# Mutating a minibinder against a Yersinia antirestriction protein

The target is the antirestriction protein of Yersinia enterocolitica.

Target sequence: MFTQSNPPALESREAGEVIKATELKGMQGIDMYITLFGDDYLAGVELLERQLRKMSRQDEFLADWRAVWLSNDTGYFAPDVERITLSCPDNYFEGELSGNAAGIVLTLFVLNHLMWIASARKNTFAVWALTRRWDALKDYAETLDEAALIFRAID

Starting minibinder: DEIEELIEEVEDLAEEILEAAEESGEDLDSIADPIYVALRIAFDLEELLYDDDDYPSFDDDEVVIRFLLYILEYLEEYKEELEDLADDDDDD

Folding the sequences together gives this model.
């Protein structure tokens, strides 16, 4: 039969991978809008602010943004706050998150929206790249203490 | 009009930074990346103003204005860093 000591098929990516986060400052953070969002990055800038206002239910919220790049070639933008409550009624979610966890939620929604924009333009490379970054950001989110809240918010 | 003025301010500040870098003796290749990023964004915004495409619009001008103000703030900080490097190059 098989070696009975070790079914290796489920040693999973969790056991073998550490994702490092680096906060980018100044113009490197601005450059990250282009790197993370791609061809439609100006739409990404606008969608990010819109998503924050929608989910925080604060129509005039003006956040300073922190840019965080991840070693698995994705990243997120986070509002520069310690804690924030986000609401997503479509997912039956309302919860308090750290600024970083909120930023991951917001960025996942923006990346998903940009995938639809790219698909409507028939830009298949952009769809592929955005999907990869979206998946990679979820991989990072799975490693966090706030994973359960993040995945409830984006369900 | 306001967005066009801010685009011009980004371009003018980028030129000012290049002049400061020449005065400091810095290698322009070592400082080009932040300036290139800012100029690329300014040019991309200017192209959208002319193209009249169905790209997501500037219907929320405030967001675009704040983005440009962010860029200006960071370029100003970069300019100050380059001015500090010019002081460090004063070897007597």
């Amino acid at each position: 039969m098989f070696t009975q000591s070790n079914p290796p098929a489920l040693e999973s990516r969790e056991a073998g991978e550490v994702i490092k986060a680096t906060e980018l400052k100044g113009m490197q953070g601005i450059d990250m809008y282009i790197t993370l969002f791609g061809d439609d990055y100006l739409a990404g800038v606008e969608l990010l602010e819109r998503q924050l206002r929608k989910m925080s239910r604060q129509d005039e919220f003006l956040a300073d943004w922190r840019a965080v790049w991840l070693s698995n070639d994705t990243g997120y933008f986070a509002p520069d706050v310690e804690r924030i409550t986000l609401s997503c009624p479509d997912n039956y979610f309302e919860g308090e998150l750290s600024g970083n966890a909120a930023g991951i939620v917001l960025t996942l929604f923006v990346l998903n929206h940009l995938m639809w924009i790219a698909s409507a333009r028939k830009n298949t490379f952009a769809v592929w790249a955005l999907t990869r970054r979206w998946d990679a950001l979820k991989d990072y989110a799975e490693t966090l203490d706030e994973a359960a809240l993040i995945f409830r918010a984006i369900d | 009009d306001e967005i066009e003025e801010l685009i011009e301010e980004v371009e003018d500040l980028a030129e000012e930074i290049l002049e400061a870098a020449e005065e400091s003796g810095e290698d322009l290749d070592s400082i080009a990346d932040p300036i290139y990023v800012a100029l690329r964004i300014a040019f991309d915004l200017e192209e959208l103003l002319y193209d009249d495409d169905d790209y997501p619009s500037f219907d929320d001008d405030e967001v675009v204005i704040r983005f440009l103000l962010y860029i200006l703030e960071y370029l100003e900080e970069y300019k100050e860093e380059l001015e500090d490097l010019a002081d460090d190059d004063d070897d007597d």

All structures and effects on binding described here are computed, and none has been measured.

## Tyr74Phe

Tyr74, on the binder's third helix, lies against Gly26, Met27 and Ile30 of the target. With Tyr74Phe, predicted binding is essentially unaffected. The ring still covers Gly26 and Met27, though it loses Ile30, so the hydroxyl probably adds little. Tyrosine stays.

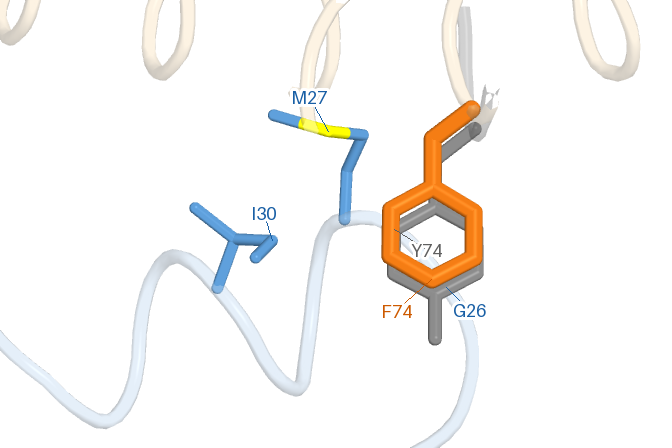
Tyr74Phe, with the old side chain in gray, the new one in orange, and target Gly26, Met27 and Ile30 in blue. In every panel, a dashed line is a polar contact in that particular model; some don't hold up in repeat predictions, and the text doesn't count them.

## Asp60Tyr

Asp60, in the binder loop between helices 2 and 3, forms a salt bridge with target Arg53. For Asp60Tyr, modelled binding holds steady. The tyrosine rests on target Arg50, which also pairs with binder Asp59, while binder Tyr55 leaves target Arg121. The gains may simply offset the losses, and Asp60 is retained.

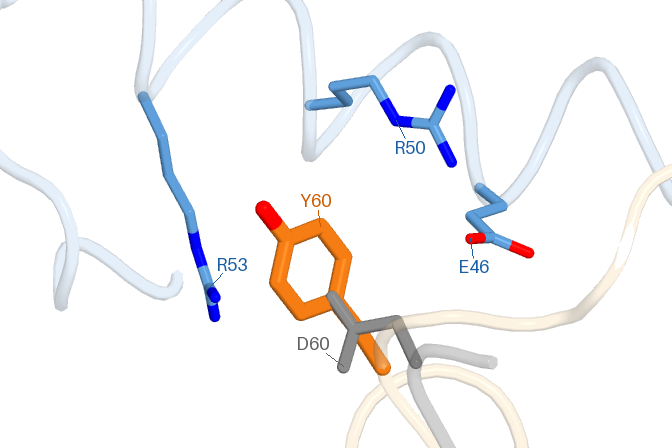
Asp60Tyr with target Glu46, Arg50 and Arg53.

## Arg40Lys

Arg40, on binder helix 2, leans on target Ile34. Arg40Lys is likely an improvement, and this mutant becomes the best design so far. Lysine keeps the Ile34 contact, and binder Asp59 gains a salt bridge to target Arg50. That bridge also appeared with Asp60Tyr without a net benefit, so the contacts do not fully explain the gain.

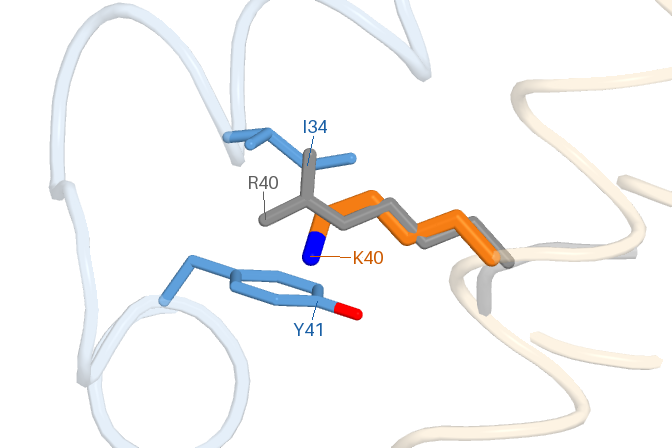
Arg40Lys with target Ile34 and Tyr41.

## Asp60Asn + Ile71Tyr

Binder Asp60 now makes a backbone hydrogen bond to target Glu46 as well as its bridge to Arg53. Ile71, on helix 3, sits against target Met27 and Ile30. Modelling Asp60Asn + Ile71Tyr suggests far poorer binding, and the pair is dropped.

The binder cannot be placed reliably, so there are no new contacts to inspect. A bulky tyrosine may fit badly where isoleucine sat, but its effect cannot be separated from that of the lost charge.

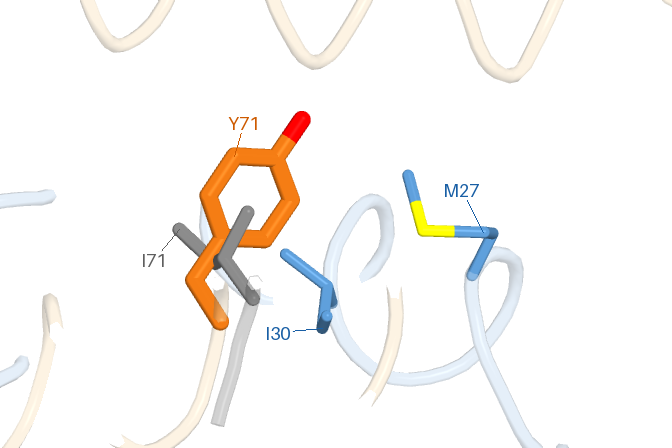
Ile71Tyr with target Met27 and Ile30.

## Asp33His + Tyr70Thr

Asp33, on binder helix 2, has no stable partner, while Tyr70 on helix 3 hydrogen-bonds to target Asp64. Asp33His + Tyr70Thr is predicted to outperform the best design so far, and both mutations are carried forward with Lys40.

His33 hydrogen-bonds to target Asp31. Thr70 gives up Asp64 and only grazes target Ile30, and binder Leu75 settles onto target Met27. Replacing a carboxylate near Asp31 with a hydrogen-bond donor makes chemical sense, and a smaller residue at 70 might let helix 3 seat differently, but neither mutation is tested alone.

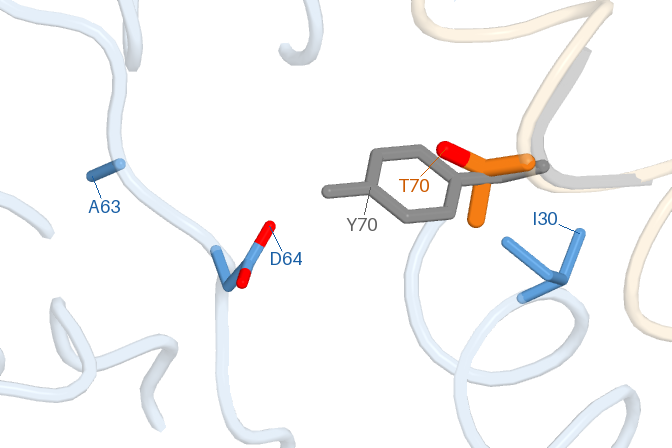
Tyr70Thr with target Ile30, Ala63 and Asp64.

## Tyr55Leu + Asp59Leu

In the binder loop, Tyr55 now just brushes target Arg121, and the backbone of Asp59 hydrogen-bonds to target Glu46. With Tyr55Leu + Asp59Leu, computed binding hardly changes, and neither is kept.

Leu55 finds no lasting partner, while Leu59 meets target Leu42. Binder Phe58 gains contacts with target Ala43 and Arg50, but binder Leu48 loses Leu42 and Asp60 loses its salt bridge. The loop seems to trade one arrangement for another of similar worth.

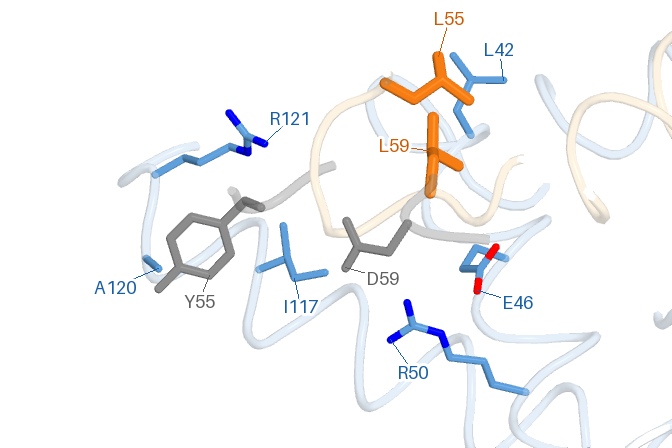
Tyr55Leu + Asp59Leu with target Leu42, Glu46, Arg50, Ile117, Ala120 and Arg121.

## Glu11Gln + Arg66Lys

Glu11, on binder helix 1, makes no steady contact. Arg66, on helix 3, pairs with target Glu49, lies against Leu62 and hydrogen-bonds to the backbone of Ala63. For Glu11Gln + Arg66Lys, predicted binding is level, so the pair is set aside.

Gln11 stays uninvolved, and lysine, also long and positive, reproduces all three interactions. Binder Leu48 and Leu75 lose their hold on target Leu42 and Met27, respectively, which suggests that these contacts are minor.

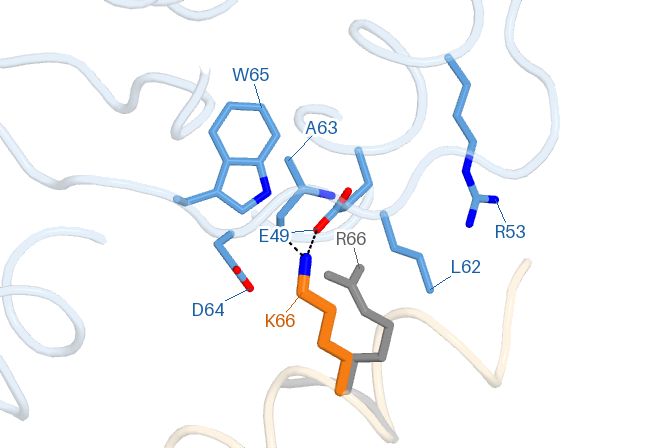
Arg66Lys with target Glu49, Arg53 and Leu62 through Trp65.

## Phe67Met

Phe67, on binder helix 3, nestles among target Ile30, Tyr33 and Val45. Phe67Met is a predicted setback, so phenylalanine stays. Methionine reaches only Val45, and binder Leu75 comes off target Met27. Hydrophobicity alone is apparently not enough: a broad, rigid ring can span three residues that this slim, flexible chain does not.

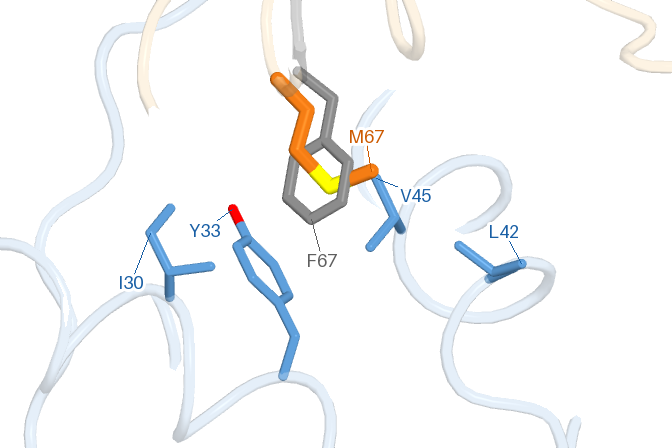
Phe67Met with target Ile30, Tyr33, Leu42 and Val45.

## Asp59Leu + Arg66Ser

Binder Asp59 engages target Glu46 through its backbone, and Arg66 holds target Glu49, Leu62 and Ala63. The calculation for Asp59Leu + Arg66Ser suggests unchanged binding, and neither is adopted.

Serine loses all three interactions, Leu59 only skims target Leu42 and Glu46, and binder Phe58 picks up target Ala43. Arg66 may be worth less than it looks, as is common for salt bridges that compete with water, though compensation from the loop is possible.

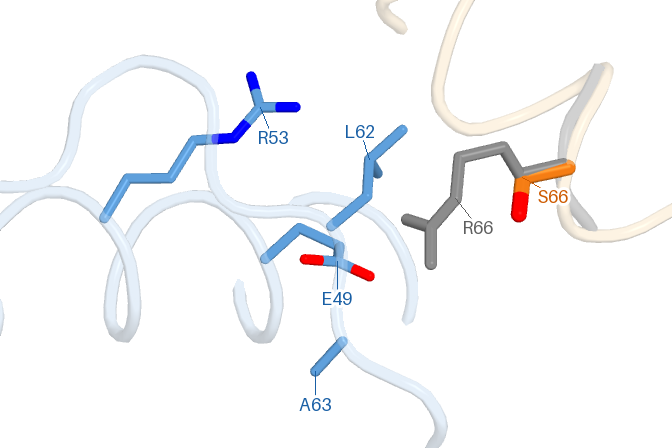
Arg66Ser with target Glu49, Arg53, Leu62 and Ala63.

## Ser30Gly + Tyr50Glu

Ser30 and Tyr50 lie toward opposite ends of binder helix 2, and neither touches the target consistently. Ser30Gly + Tyr50Glu is expected to match the best design so far, which stands. The new residues make no steady contact either, the simplest explanation for the tie.

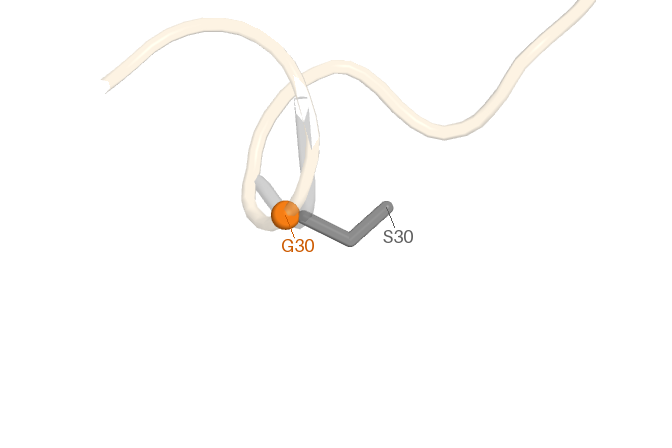
Ser30Gly, with no target residue near enough to draw.

## Ser57Gln

Ser57, in the binder loop, touches target Ala43. Under Ser57Gln, modelled binding is unaffected, and serine remains. Glutamine keeps the same contact, and its longer reach apparently finds no additional partner.

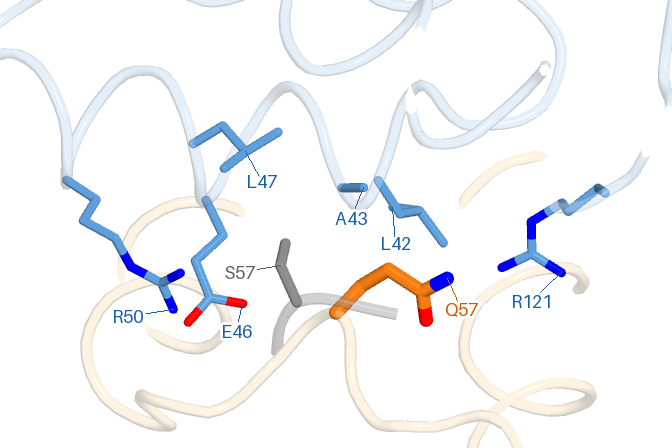
Ser57Gln with target Leu42, Ala43, Glu46, Leu47, Arg50 and Arg121.

## Glu62Gly + Ile71Tyr

On binder helix 3, Glu62 bridges to target Arg53 and contacts target Leu62, while Ile71 covers target Met27 and Ile30. For Glu62Gly + Ile71Tyr, predicted binding is lower, and the pair is discarded.

Gly62 loses both contacts, and Tyr71 keeps only Ile30. Binder Val37 leaves target Met27 and Asp31, and Asp60 loses its backbone bond to target Glu46. New contacts from binder Asp61, Arg66 and Tyr78 do not make up the difference. Both mutants containing Tyr71 fare poorly, which hints at crowding, but glycine could also weaken the helix.

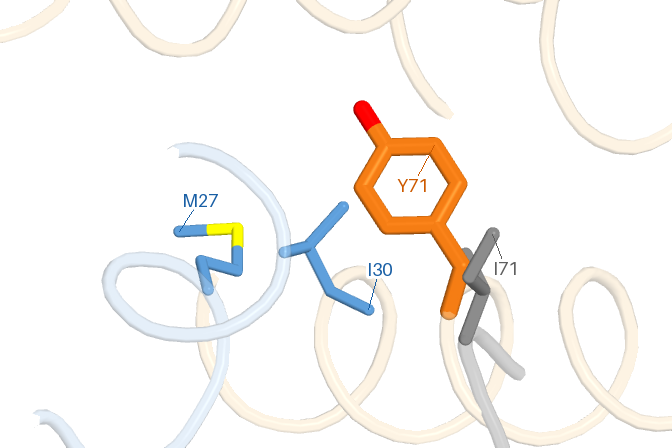
Ile71Tyr beside target Met27 and Ile30.

## Ile41Met + Asp60His

Ile41, on binder helix 2, fits against target Ile34 and Tyr41, and Asp60 ties the loop to target Glu46 and Arg53. Ile41Met + Asp60His is likely a large setback and is not kept.

Met41 retains both partners and adds target Ile30, whereas His60 holds nothing steadily. Losing the loop's anchor is a tempting explanation, but tyrosine was tolerated at 60 in the starting design. Either the anchor matters more in the present design, histidine suits the site less, or methionine carries a cost of its own.

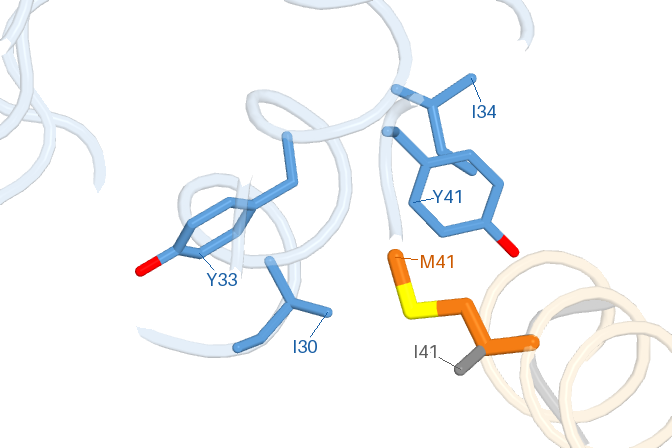
Ile41Met with target Ile30, Tyr33, Ile34 and Tyr41.

## Arg66Lys

Binder Arg66, the partner of target Glu49, Leu62 and Ala63, is now mutated alone. Modelling Arg66Lys suggests no real change in binding, and arginine stays. Lysine again makes all three interactions, so the guanidinium group appears dispensable.

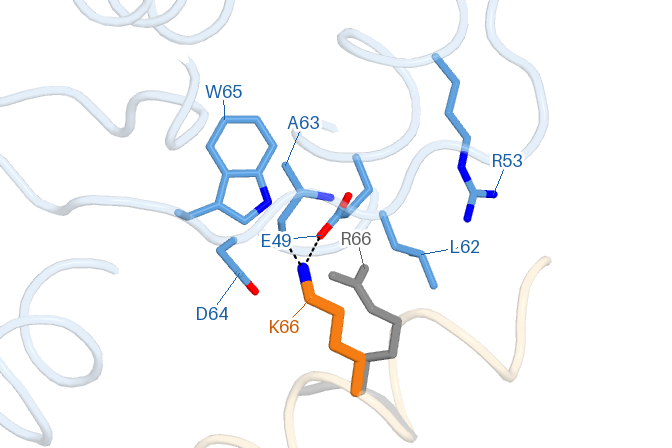
Arg66Lys beside target Glu49, Arg53 and Leu62 through Trp65.

## Ser57His

Here histidine replaces binder Ser57, the loop residue resting on target Ala43. Ser57His is predicted to tie with the best design so far and is not taken up. The imidazole only brushes target Glu46, while binder Phe58 gains a contact with that same glutamate. The loop probably adjusts at little cost.

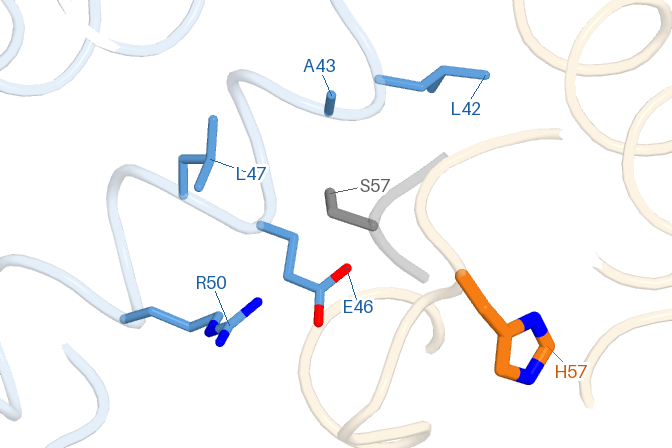
Ser57His with target Leu42, Ala43, Glu46, Leu47 and Arg50.

## Ser57Ala

Alanine removes the hydroxyl of binder Ser57, next to target Ala43. With Ser57Ala, computed binding is about the same, and serine is retained. Ala57 has only glancing contact with target Glu46 and Arg50, so neither the hydroxyl nor the Ala43 contact seems important.

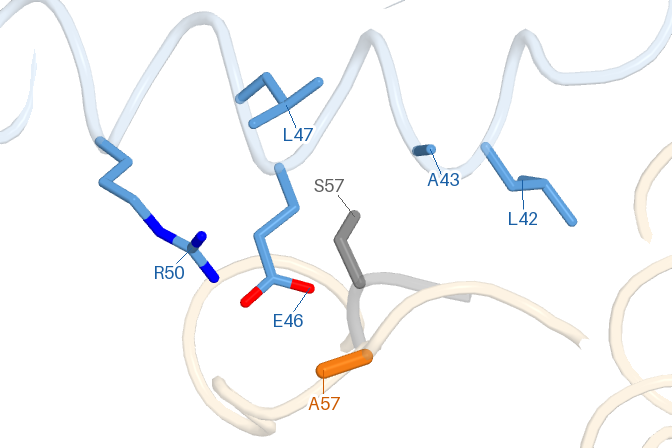
Ser57Ala with target Leu42, Ala43, Glu46, Leu47 and Arg50.

## Asp53Pro + Ser57Ala

In the binder loop, Asp53 has no regular partner and Ser57 contacts target Ala43. For Asp53Pro + Ser57Ala, expected binding is steady, so the design stays as it is.

Pro53 remains unengaged and Ala57 meets target Leu47. Binder Asp52 gains a salt bridge with target Arg121, and Tyr55 both hydrogen-bonds to and rests on target Asp40. These additions bring no predicted benefit, perhaps because polar contacts on a mobile loop barely repay the cost of ordering it.

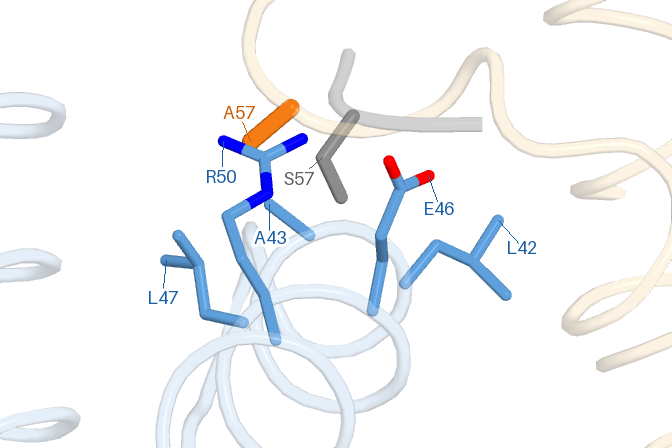
Ser57Ala in the double mutant, with target Leu42, Ala43, Glu46, Leu47 and Arg50.

## Ile41Trp

Binder Ile41 sits on target Ile34 and Tyr41. Ile41Trp is predicted to be a setback, and isoleucine stays.

The indole touches target Ile30, Tyr33, Ile34, Tyr41 and Leu42 and hydrogen-bonds to the Ile30 backbone. Binder Val37 and Tyr78 gain contacts too, but Asp60 loses target Glu46 and Arg53, and Leu75 loses target Met27. The large ring may shift the binder, buying local contact at the expense of the overall fit.

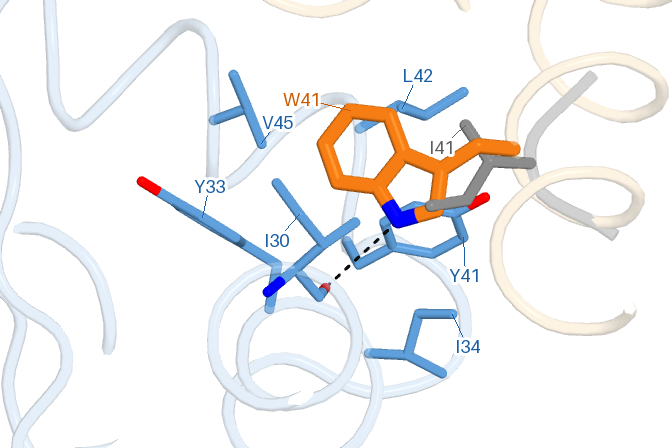
Ile41Trp with target Ile30, Tyr33, Ile34, Tyr41, Leu42 and Val45.

## Arg40Lys + Asp33His + Tyr70Thr

The best design overall carries these three mutations. It is predicted to bind far better than the starting design, and its interface is modelled with confidence.

Final sequence: DEIEELIEEVEDLAEEILEAAEESGEDLDSIAHPIYVALKIAFDLEELLYDDDDYPSFDDDEVVIRFLLTILEYLEEYKEELEDLADDDDDD

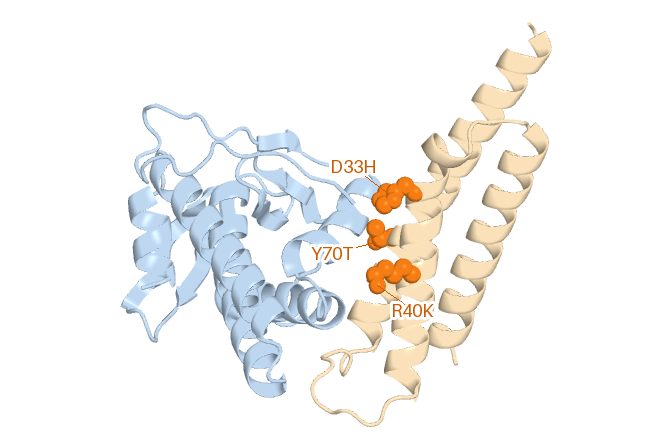
The final complex, with the target in pale blue, the binder in pale orange, and the side chains changed by Arg40Lys + Asp33His + Tyr70Thr as orange spheres.

## What this target wants from a binder

The predictions favor two helices fitted closely to the target's hydrophobic surface of Met27, Ile30, Tyr33, Ile34, Tyr41, Leu42 and Val45. On the binder, that means an aromatic ring at 67 and a compact, branched side chain at 41 and probably at 71, with Val37 and Val63 alongside and either tyrosine or phenylalanine at 74. Around this core, they favor lysine over arginine at 40, and histidine at 33, facing target Asp31, in combination with threonine at 70.

Binder Asp60 is prudent to keep opposite target Arg53, since both of the largest predicted losses involve replacing it, although always with a second mutation. Position 66 and loop positions 53, 55, 57 and 59 tolerate the substitutions tried without gaining from them. The changes to avoid are trading the ring at 67 for a flexible chain and putting a large aromatic at 41 or, probably, 71. On this target, extra contacts do not by themselves mean better predicted binding.